# Side-chain swaps in a minibinder against cytochrome c

The target was cytochrome c from Bacteroidota.

Target sequence: MASCGGSSDKPQNTSSAKPKSMIKDEPKADPKGIGEVKNVTLTDPLEESMIASGKAIYEMKCAACHKLTDQRVVGPGWAGVTNKRRPEWVMNMITNVDVMLEEDPVAQKLLEECLTRMPNQAVSIGDARSILEFMRKNDVDQVGKKDEAAK

Starting binder sequence: NLPEFDPEYHEYLYENFLDARENLRRELEAGGRGDLADYYEREMYDAFYDYLQYAQYEQEYRVSQ

Here is the predicted structure of the unmutated complex.
Amino acid sequence: MASCGGSSDKPQNTSSAKPKSMIKDEPKADPKGIGEVKNVTLTDPLEESMIASGKAIYEMKCAACHKLTDQRVVGPGWAGVTNKRRPEWVMNMITNVDVMLEEDPVAQKLLEECLTRMPNQAVSIGDARSILEFMRKNDVDQVGKKDEAAK
Amino acid sequence: NLPEFDPEYHEYLYENFLDARENLRRELEAGGRGDLADYYEREMYDAFYDYLQYAQYEQEYRVSQ
């Protein structure tokens, strides 16, 4: 058990689920995550129609919680994400969020850091692929390189 | 036409969420995993969904302009 600082106010209590990964870090992670997405084909040059579609979905469903920079709002900023996470992991996080948050150790650590579960947005696999293409473009824009985790 | 989007109210909802999340963070860092942590988590999610609802209203307002 780890303990930090003291609690200060709001003494009333209710029961709820807490992120389990704050207590344990040992489960073996599949770097592709958990879900229907098993293999993603990435191509260059970036596919412009998927970028445009992914940007629109980002603005509609993701931007309230995620900046394109590395700044955290509710959840982590997206800068560098294709350099840290496999494309399959990213797409499974988008399309299979509840299972990922309950069973994937990397997702659990992120939940510990952000404390707020990512809502299930019912994003199809096709839409998730478009969001991924937008993330690939964003990584070029933000940090000058993309797809390092897929190599 | 929709009522005008209020950026001060949007910021208020976001700050309210951050305050609630900080209460949960502090309780968890103190080692609390009981009823008080559960209370703060519920308050955080209440504030979070209020914020998300208004964020969706912002998008609807932009489209209507």

All structures, and every judgment that a swap raised, lowered or preserved binding, were computed rather than measured.

## 1. Leu36 to Thr

With the swap of Leu36 to Thr, the predicted interaction was essentially undisturbed. Neither side chain at this position in the binder's second helix made a lasting contact with the target, which may explain the tolerance, although the modelled pose shifted. The starting sequence remained the working design.

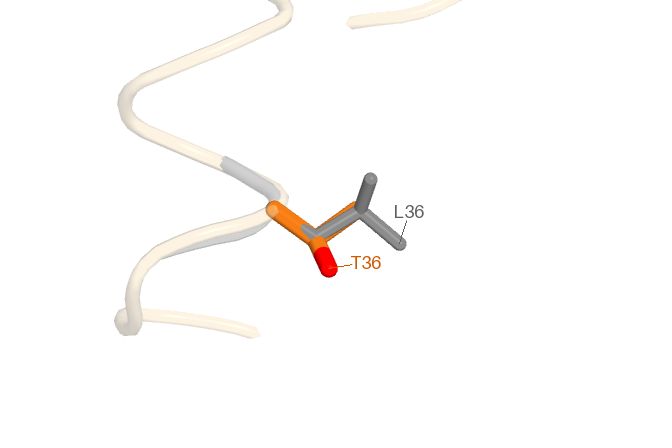
Leu36 to Thr, with the old binder laid onto the new pose, the old side chain gray and the new one orange; target residues, otherwise blue, are too distant to appear. The close-ups each come from a single predicted structure, whose polar contacts are dashed; the discussion ignores those that don't recur across predictions.

## 2. Arg21 to His

Predicted binding to the target after Arg21 to His was reduced. Arg21, in the binder's first helix, had hydrogen-bonded to the backbone of target Val73, Val74 and Cys114 and rested against Leu115. The variant could not be placed reliably on the target. Histidine probably lacked the reach and the spread of hydrogen-bond donors needed to bridge those residues, and Arg21 was kept.

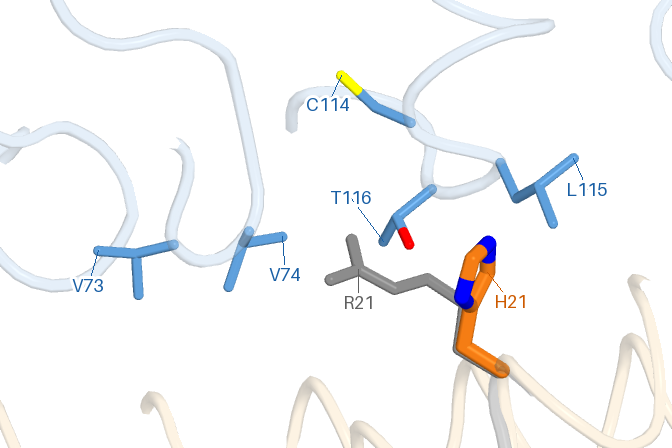
Arg21 to His, overlaid on the earlier pose, with target Val73, Val74, Cys114, Leu115 and Thr116.

## 3. Arg25 to Phe

Arg25 to Phe was expected to weaken binding. Arg25, a turn further along the first helix, had lain against target Leu115, whereas the variant had no dependable pose. Although phenylalanine often suits a leucine neighbour, its rigid ring may have fitted less well here than a slender, flexible chain. The swap was dropped.

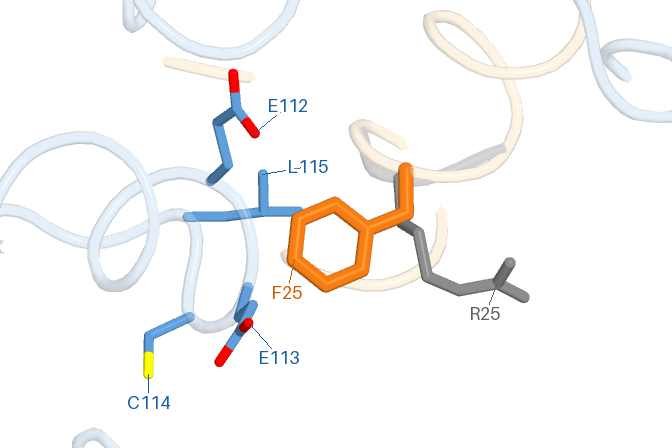
Arg25 to Phe, overlaid on the earlier pose, with target Glu112, Glu113, Cys114 and Leu115.

## 4. Tyr45 to Leu

Due to the swap of Tyr45 to Leu, the modelled interaction was undermined. From the second helix, Tyr45 had contacted target loop residues Thr116 and Arg117 and hydrogen-bonded to the Arg117 backbone. With leucine, the binder's placement became uncertain. The shorter side chain, which cannot hydrogen-bond, plausibly failed to engage this loop, and tyrosine stayed.

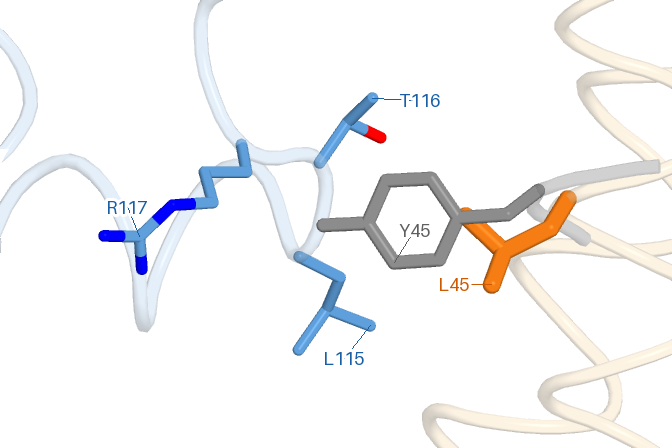
Tyr45 to Leu, beside target Leu115, Thr116 and Arg117.

## 5. Phe17 to Lys

Computed binding after Phe17 to Lys was sharply reduced. Phe17, in the first helix, had covered target Val74 and Thr116, and no trustworthy arrangement of the complex emerged without it. Lysine likely removed a broad nonpolar surface while bringing a charge to a patch poorly suited to one. The working design kept Phe17.

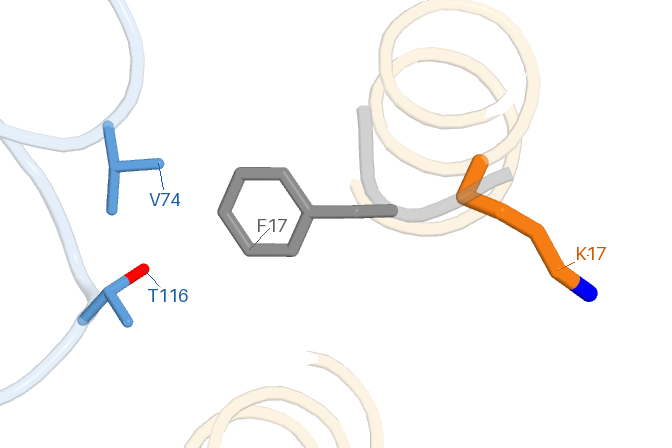
Phe17 to Lys, overlaid on the earlier pose, with target Val74 and Thr116.

## 6. Ala55 to Met

Ala55 to Met was expected to weaken binding. Ala55, in the second helix, had only grazed target Ala64, and the methionine variant could not be positioned with confidence. There may have been too little room for a long side chain, though the contacts did not establish a clash. Alanine was retained.

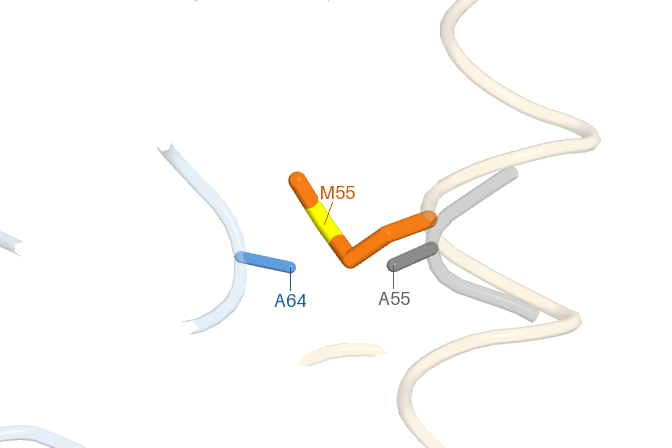
Ala55 to Met, beside target Ala64.

## 7. Glu41 to Thr

Following Glu41 to Thr, the predicted interaction was largely undisturbed. Glu41, in the second helix, had brushed target Ser16 and Ala17; threonine made no persistent contact, and the pose moved. Those marginal contacts apparently contributed little. The swap was not carried forward.

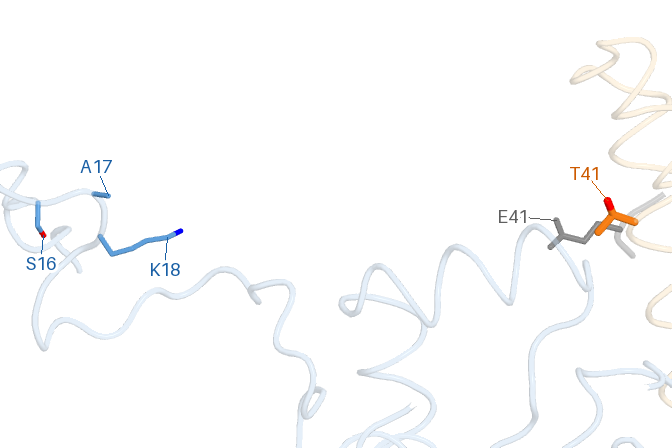
Glu41 to Thr, with target Ser16, Ala17 and Lys18.

## 8. Arg25 to Lys

Predicted binding after Arg25 to Lys was about the same. The pose shifted, but lysine leaned on target Leu115 as arginine had. Taken with the phenylalanine variant, this suggested that a long, flexible, positively charged side chain suited the position, probably meeting the leucine through its hydrocarbon stem. The working design still carried Arg25.

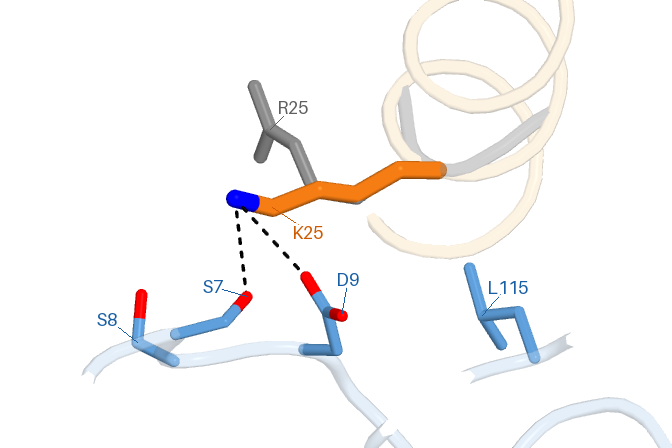
Arg25 to Lys, with the old binder laid onto the new pose, alongside target Ser7, Ser8, Asp9 and Leu115.

## 9. Arg21 to Met

Arg21 to Met was expected to lower binding. The swap removed a positive charge that had sat near target Arg72, but also the groups that hydrogen-bonded to the backbone of target Val73, Val74 and Cys114. No reliable pose resulted. As with histidine, the loss of those bonds seemed to outweigh any relief from repulsion, and arginine stayed.

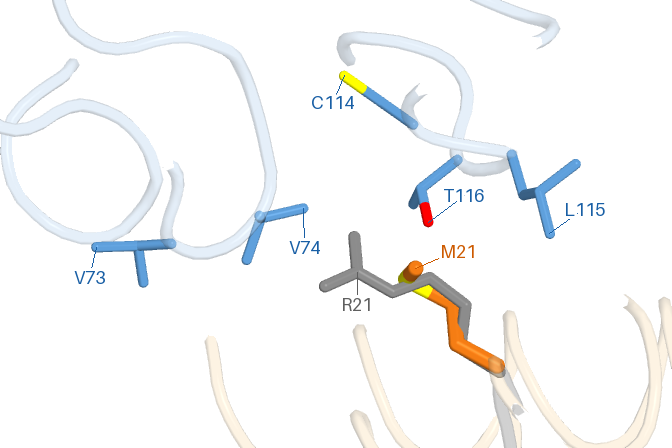
Arg21 to Met, overlaid on the earlier pose, with target Val73, Val74, Cys114, Leu115 and Thr116.

## 10. Gln59 to Tyr

Due to the swap of Gln59 to Tyr, the modelled interaction was greatly reinforced. Binder Gln59, late in the second helix, had scarcely reached target Glu59. Tyrosine settled against both Glu59 and Met60 on a target helix, while the pose shifted and binder Leu24 lost its contact with target Leu115. The ring probably supplied a broad surface for the methionine and the glutamate's hydrocarbon portion, extending the interface. This variant became the working design.

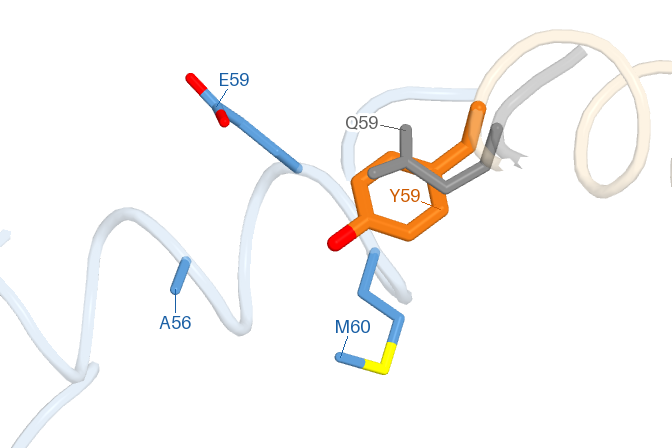
Binder Gln59 to Tyr, with target Ala56, Glu59 and Met60.

## 11. Tyr45 to His

Computed binding after Tyr45 to His fell below that of the new working design. Histidine maintained neither tyrosine's contacts with target Thr116 and Arg117 nor its hydrogen bond to the Arg117 backbone. Binder Met44 also parted from target Thr116. Since both leucine and this smaller polar ring fell short, the site appeared to favor tyrosine's combination of length, ring surface and hydroxyl. Tyr45 was kept.

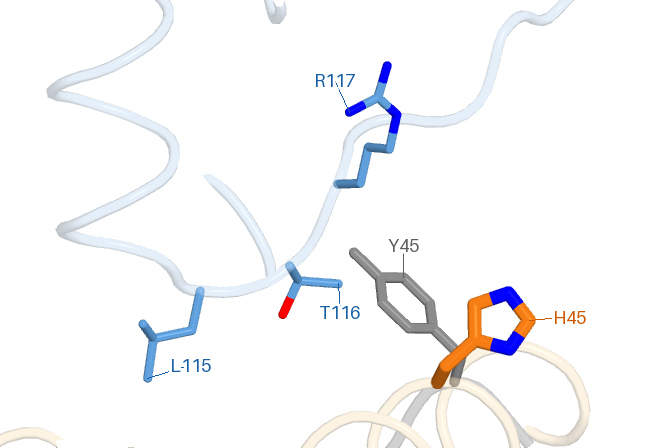
Tyr45 to His, beside target Leu115, Thr116 and Arg117.

## 12. Phe48 to Leu

Phe48 to Leu was expected to weaken binding. Phe48, midway along the second helix, had nestled among target loop residues Cys65, Val74, Thr116 and Pro119. Leucine reached only Val74, and binder Met44 lost contact with target Leu115. Nonpolar character alone seemed insufficient where the larger ring had spanned separate loops. The swap was set aside.

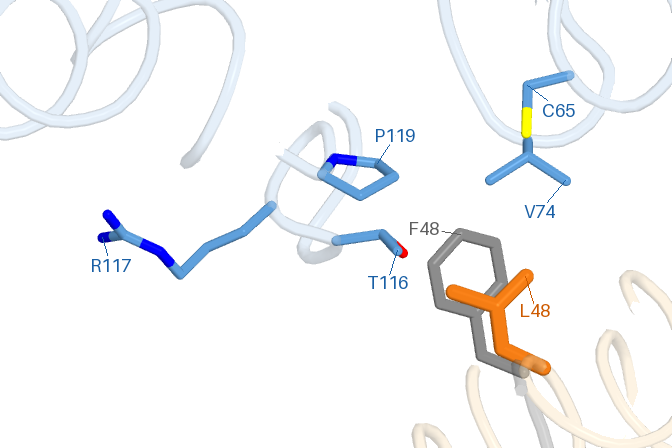
Phe48 to Leu, among target Cys65, Val74, Thr116, Arg117 and Pro119.

## 13. Arg21 to Met alongside Tyr59

With Arg21 to Met, now made in the design carrying Tyr59, the predicted interaction was severely undermined. In that design Arg21 was no longer close to target Arg72, but still touched Leu115 and bonded to the backbone of Val73, Val74 and Cys114. Methionine again left the pose unresolved. The larger penalty may have reflected losing those bonds with no repulsion left to relieve, or simply comparison with a better design. Arg21 remained.

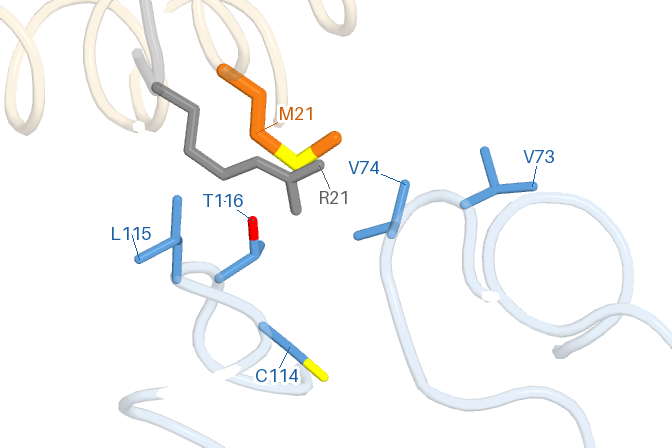
Arg21 to Met, with target Val73, Val74, Cys114, Leu115 and Thr116.

## 14. Leu52 to Ser

Predicted binding after Leu52 to Ser was greatly reduced. Leu52, in the second helix, had made only glancing contact with target Ala64, Cys65 and Pro119, yet the serine variant had no credible placement. Such light contacts did not account for the size of the loss. Leucine may have shielded the interface from water or supported the helix near binder Phe48, and it was retained.

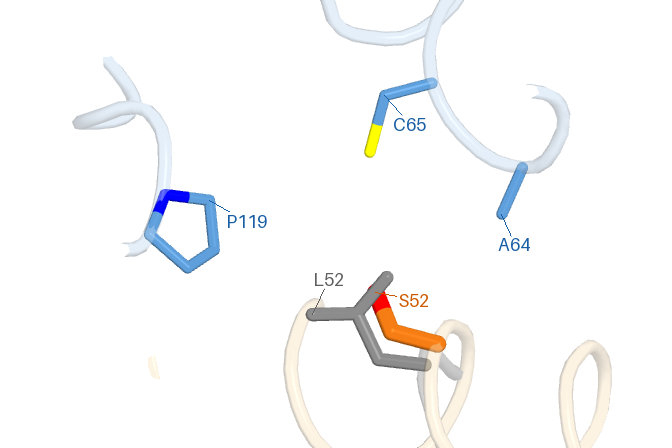
Leu52 to Ser, overlaid on the earlier pose, with target Ala64, Cys65 and Pro119.

## 15. Tyr49 to Met

Tyr49 to Met was expected to weaken binding substantially. Tyr49, also in the second helix, had merely skimmed target Pro119, and with methionine the complex could not be modelled reliably. Direct contact again explained little; the ring possibly braced neighbouring binder side chains. The working design was unchanged.

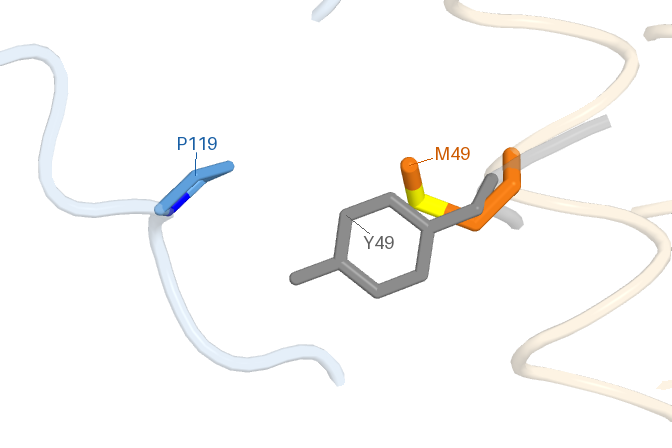
Tyr49 to Met, beside target Pro119.

## 16. Tyr14 to Leu

Due to the swap of Tyr14 to Leu, the computed interaction was reinforced. Both side chains sat against target Val73 from the first helix. Further along that helix, binder Leu24 regained its contact with target Leu115, and binder Arg25 formed a hydrogen bond to the backbone of target Glu113. The smaller leucine may have matched the valine while letting the helix seat more favorably. Leu14 joined Tyr59 in the working design.

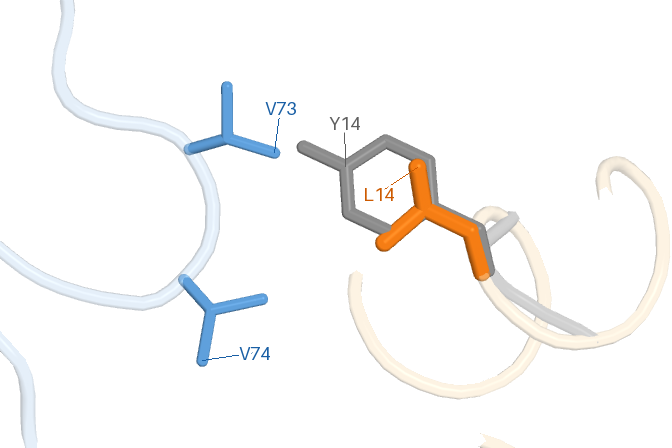
Tyr14 to Leu, with the old binder laid onto the new pose, beside target Val73 and Val74.

## 17. Asn23 to Asp

Modelled binding after Asn23 to Asp was essentially unchanged. Neither residue at this first-helix position engaged the target consistently, so the added negative charge presumably lay too far from the interface to matter. The swap was not adopted.

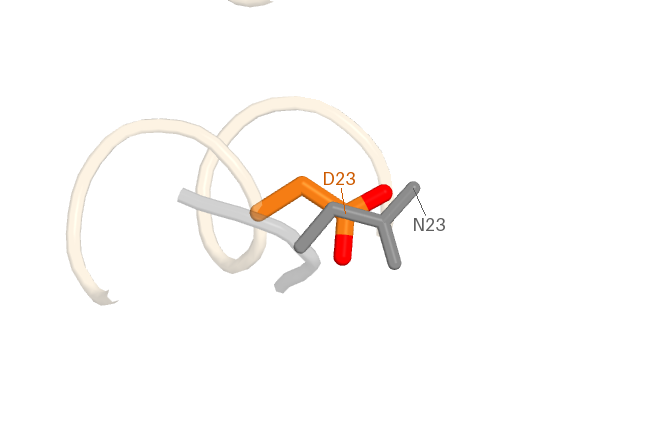
Asn23 to Asp, with no target residue near enough to be drawn.

## 18. Phe5 to Pro

Phe5 to Pro was expected to improve binding. This position lay in a loop near the binder's N terminus, and neither side chain held a stable contact with the target, leaving the gain unexplained by contacts. Proline restricts backbone motion and might have steadied the approach to the first helix. Pro5 entered the working design.

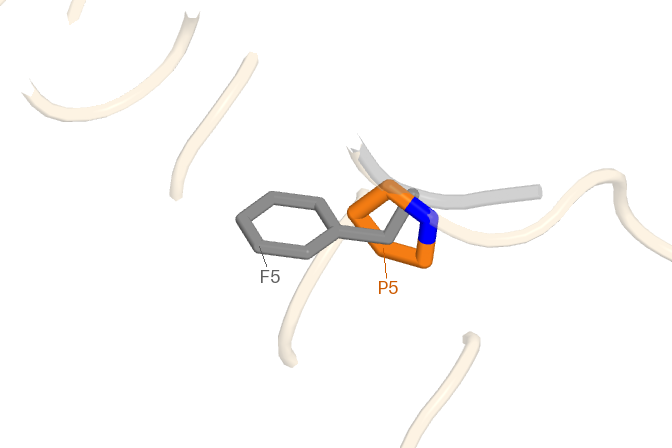
Phe5 to Pro, with no target residue close enough to appear.

## The final design and what the target favored

The best design combined Gln59 to Tyr, Tyr14 to Leu and Phe5 to Pro. It was predicted to bind far better than the starting binder, and its interface was modelled with confidence.

Final binder sequence: NLPEPDPEYHEYLLENFLDARENLRRELEAGGRGDLADYYEREMYDAFYDYLQYAQYEYEYRVSQ

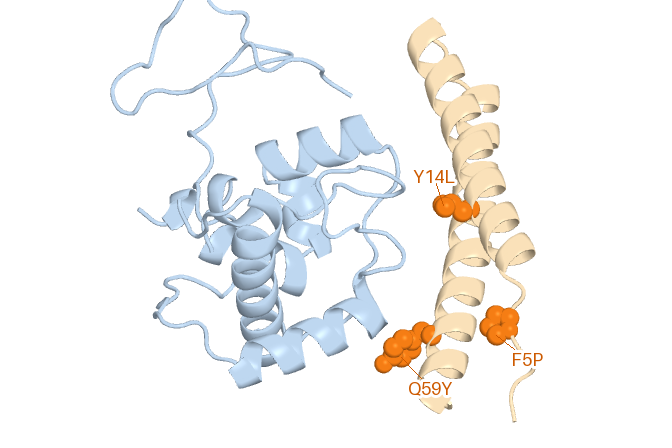
The whole final complex, with the target pale blue, the binder pale orange and the side chains that differ from the start as orange spheres.

The predictions favored a binder that laid nonpolar surface over the target's loops and hydrogen-bonded to its backbone. On the first helix, this meant leucines at positions 14 and 18 against target Val73, Phe17 over target Val74 and Thr116, and Leu24 beside target Leu115. Position 21 called for arginine, which linked the backbone of target Val73 and Val74 with that of Cys114. Position 25 suited a long, flexible, basic side chain.

On the second helix, the preferred side chains were largely aromatic: Tyr45 reaching the target Arg117 backbone, Phe48 spanning the target loops, and Tyr59 against target Glu59 and Met60. Binder Met44 met target Leu115 and Thr116, and binder Tyr51 bonded to the target Ala64 backbone, although neither was varied. Away from the interface, proline was preferred at binder position 5.

The predictions argued against lysine at binder position 17, a rigid ring at 25, a long side chain at 55, smaller residues at 45 or 48, and giving up the hydrogen bonds of Arg21. They also favored preserving binder Tyr49 and Leu52, whose light contact with the target did not make them safe to replace.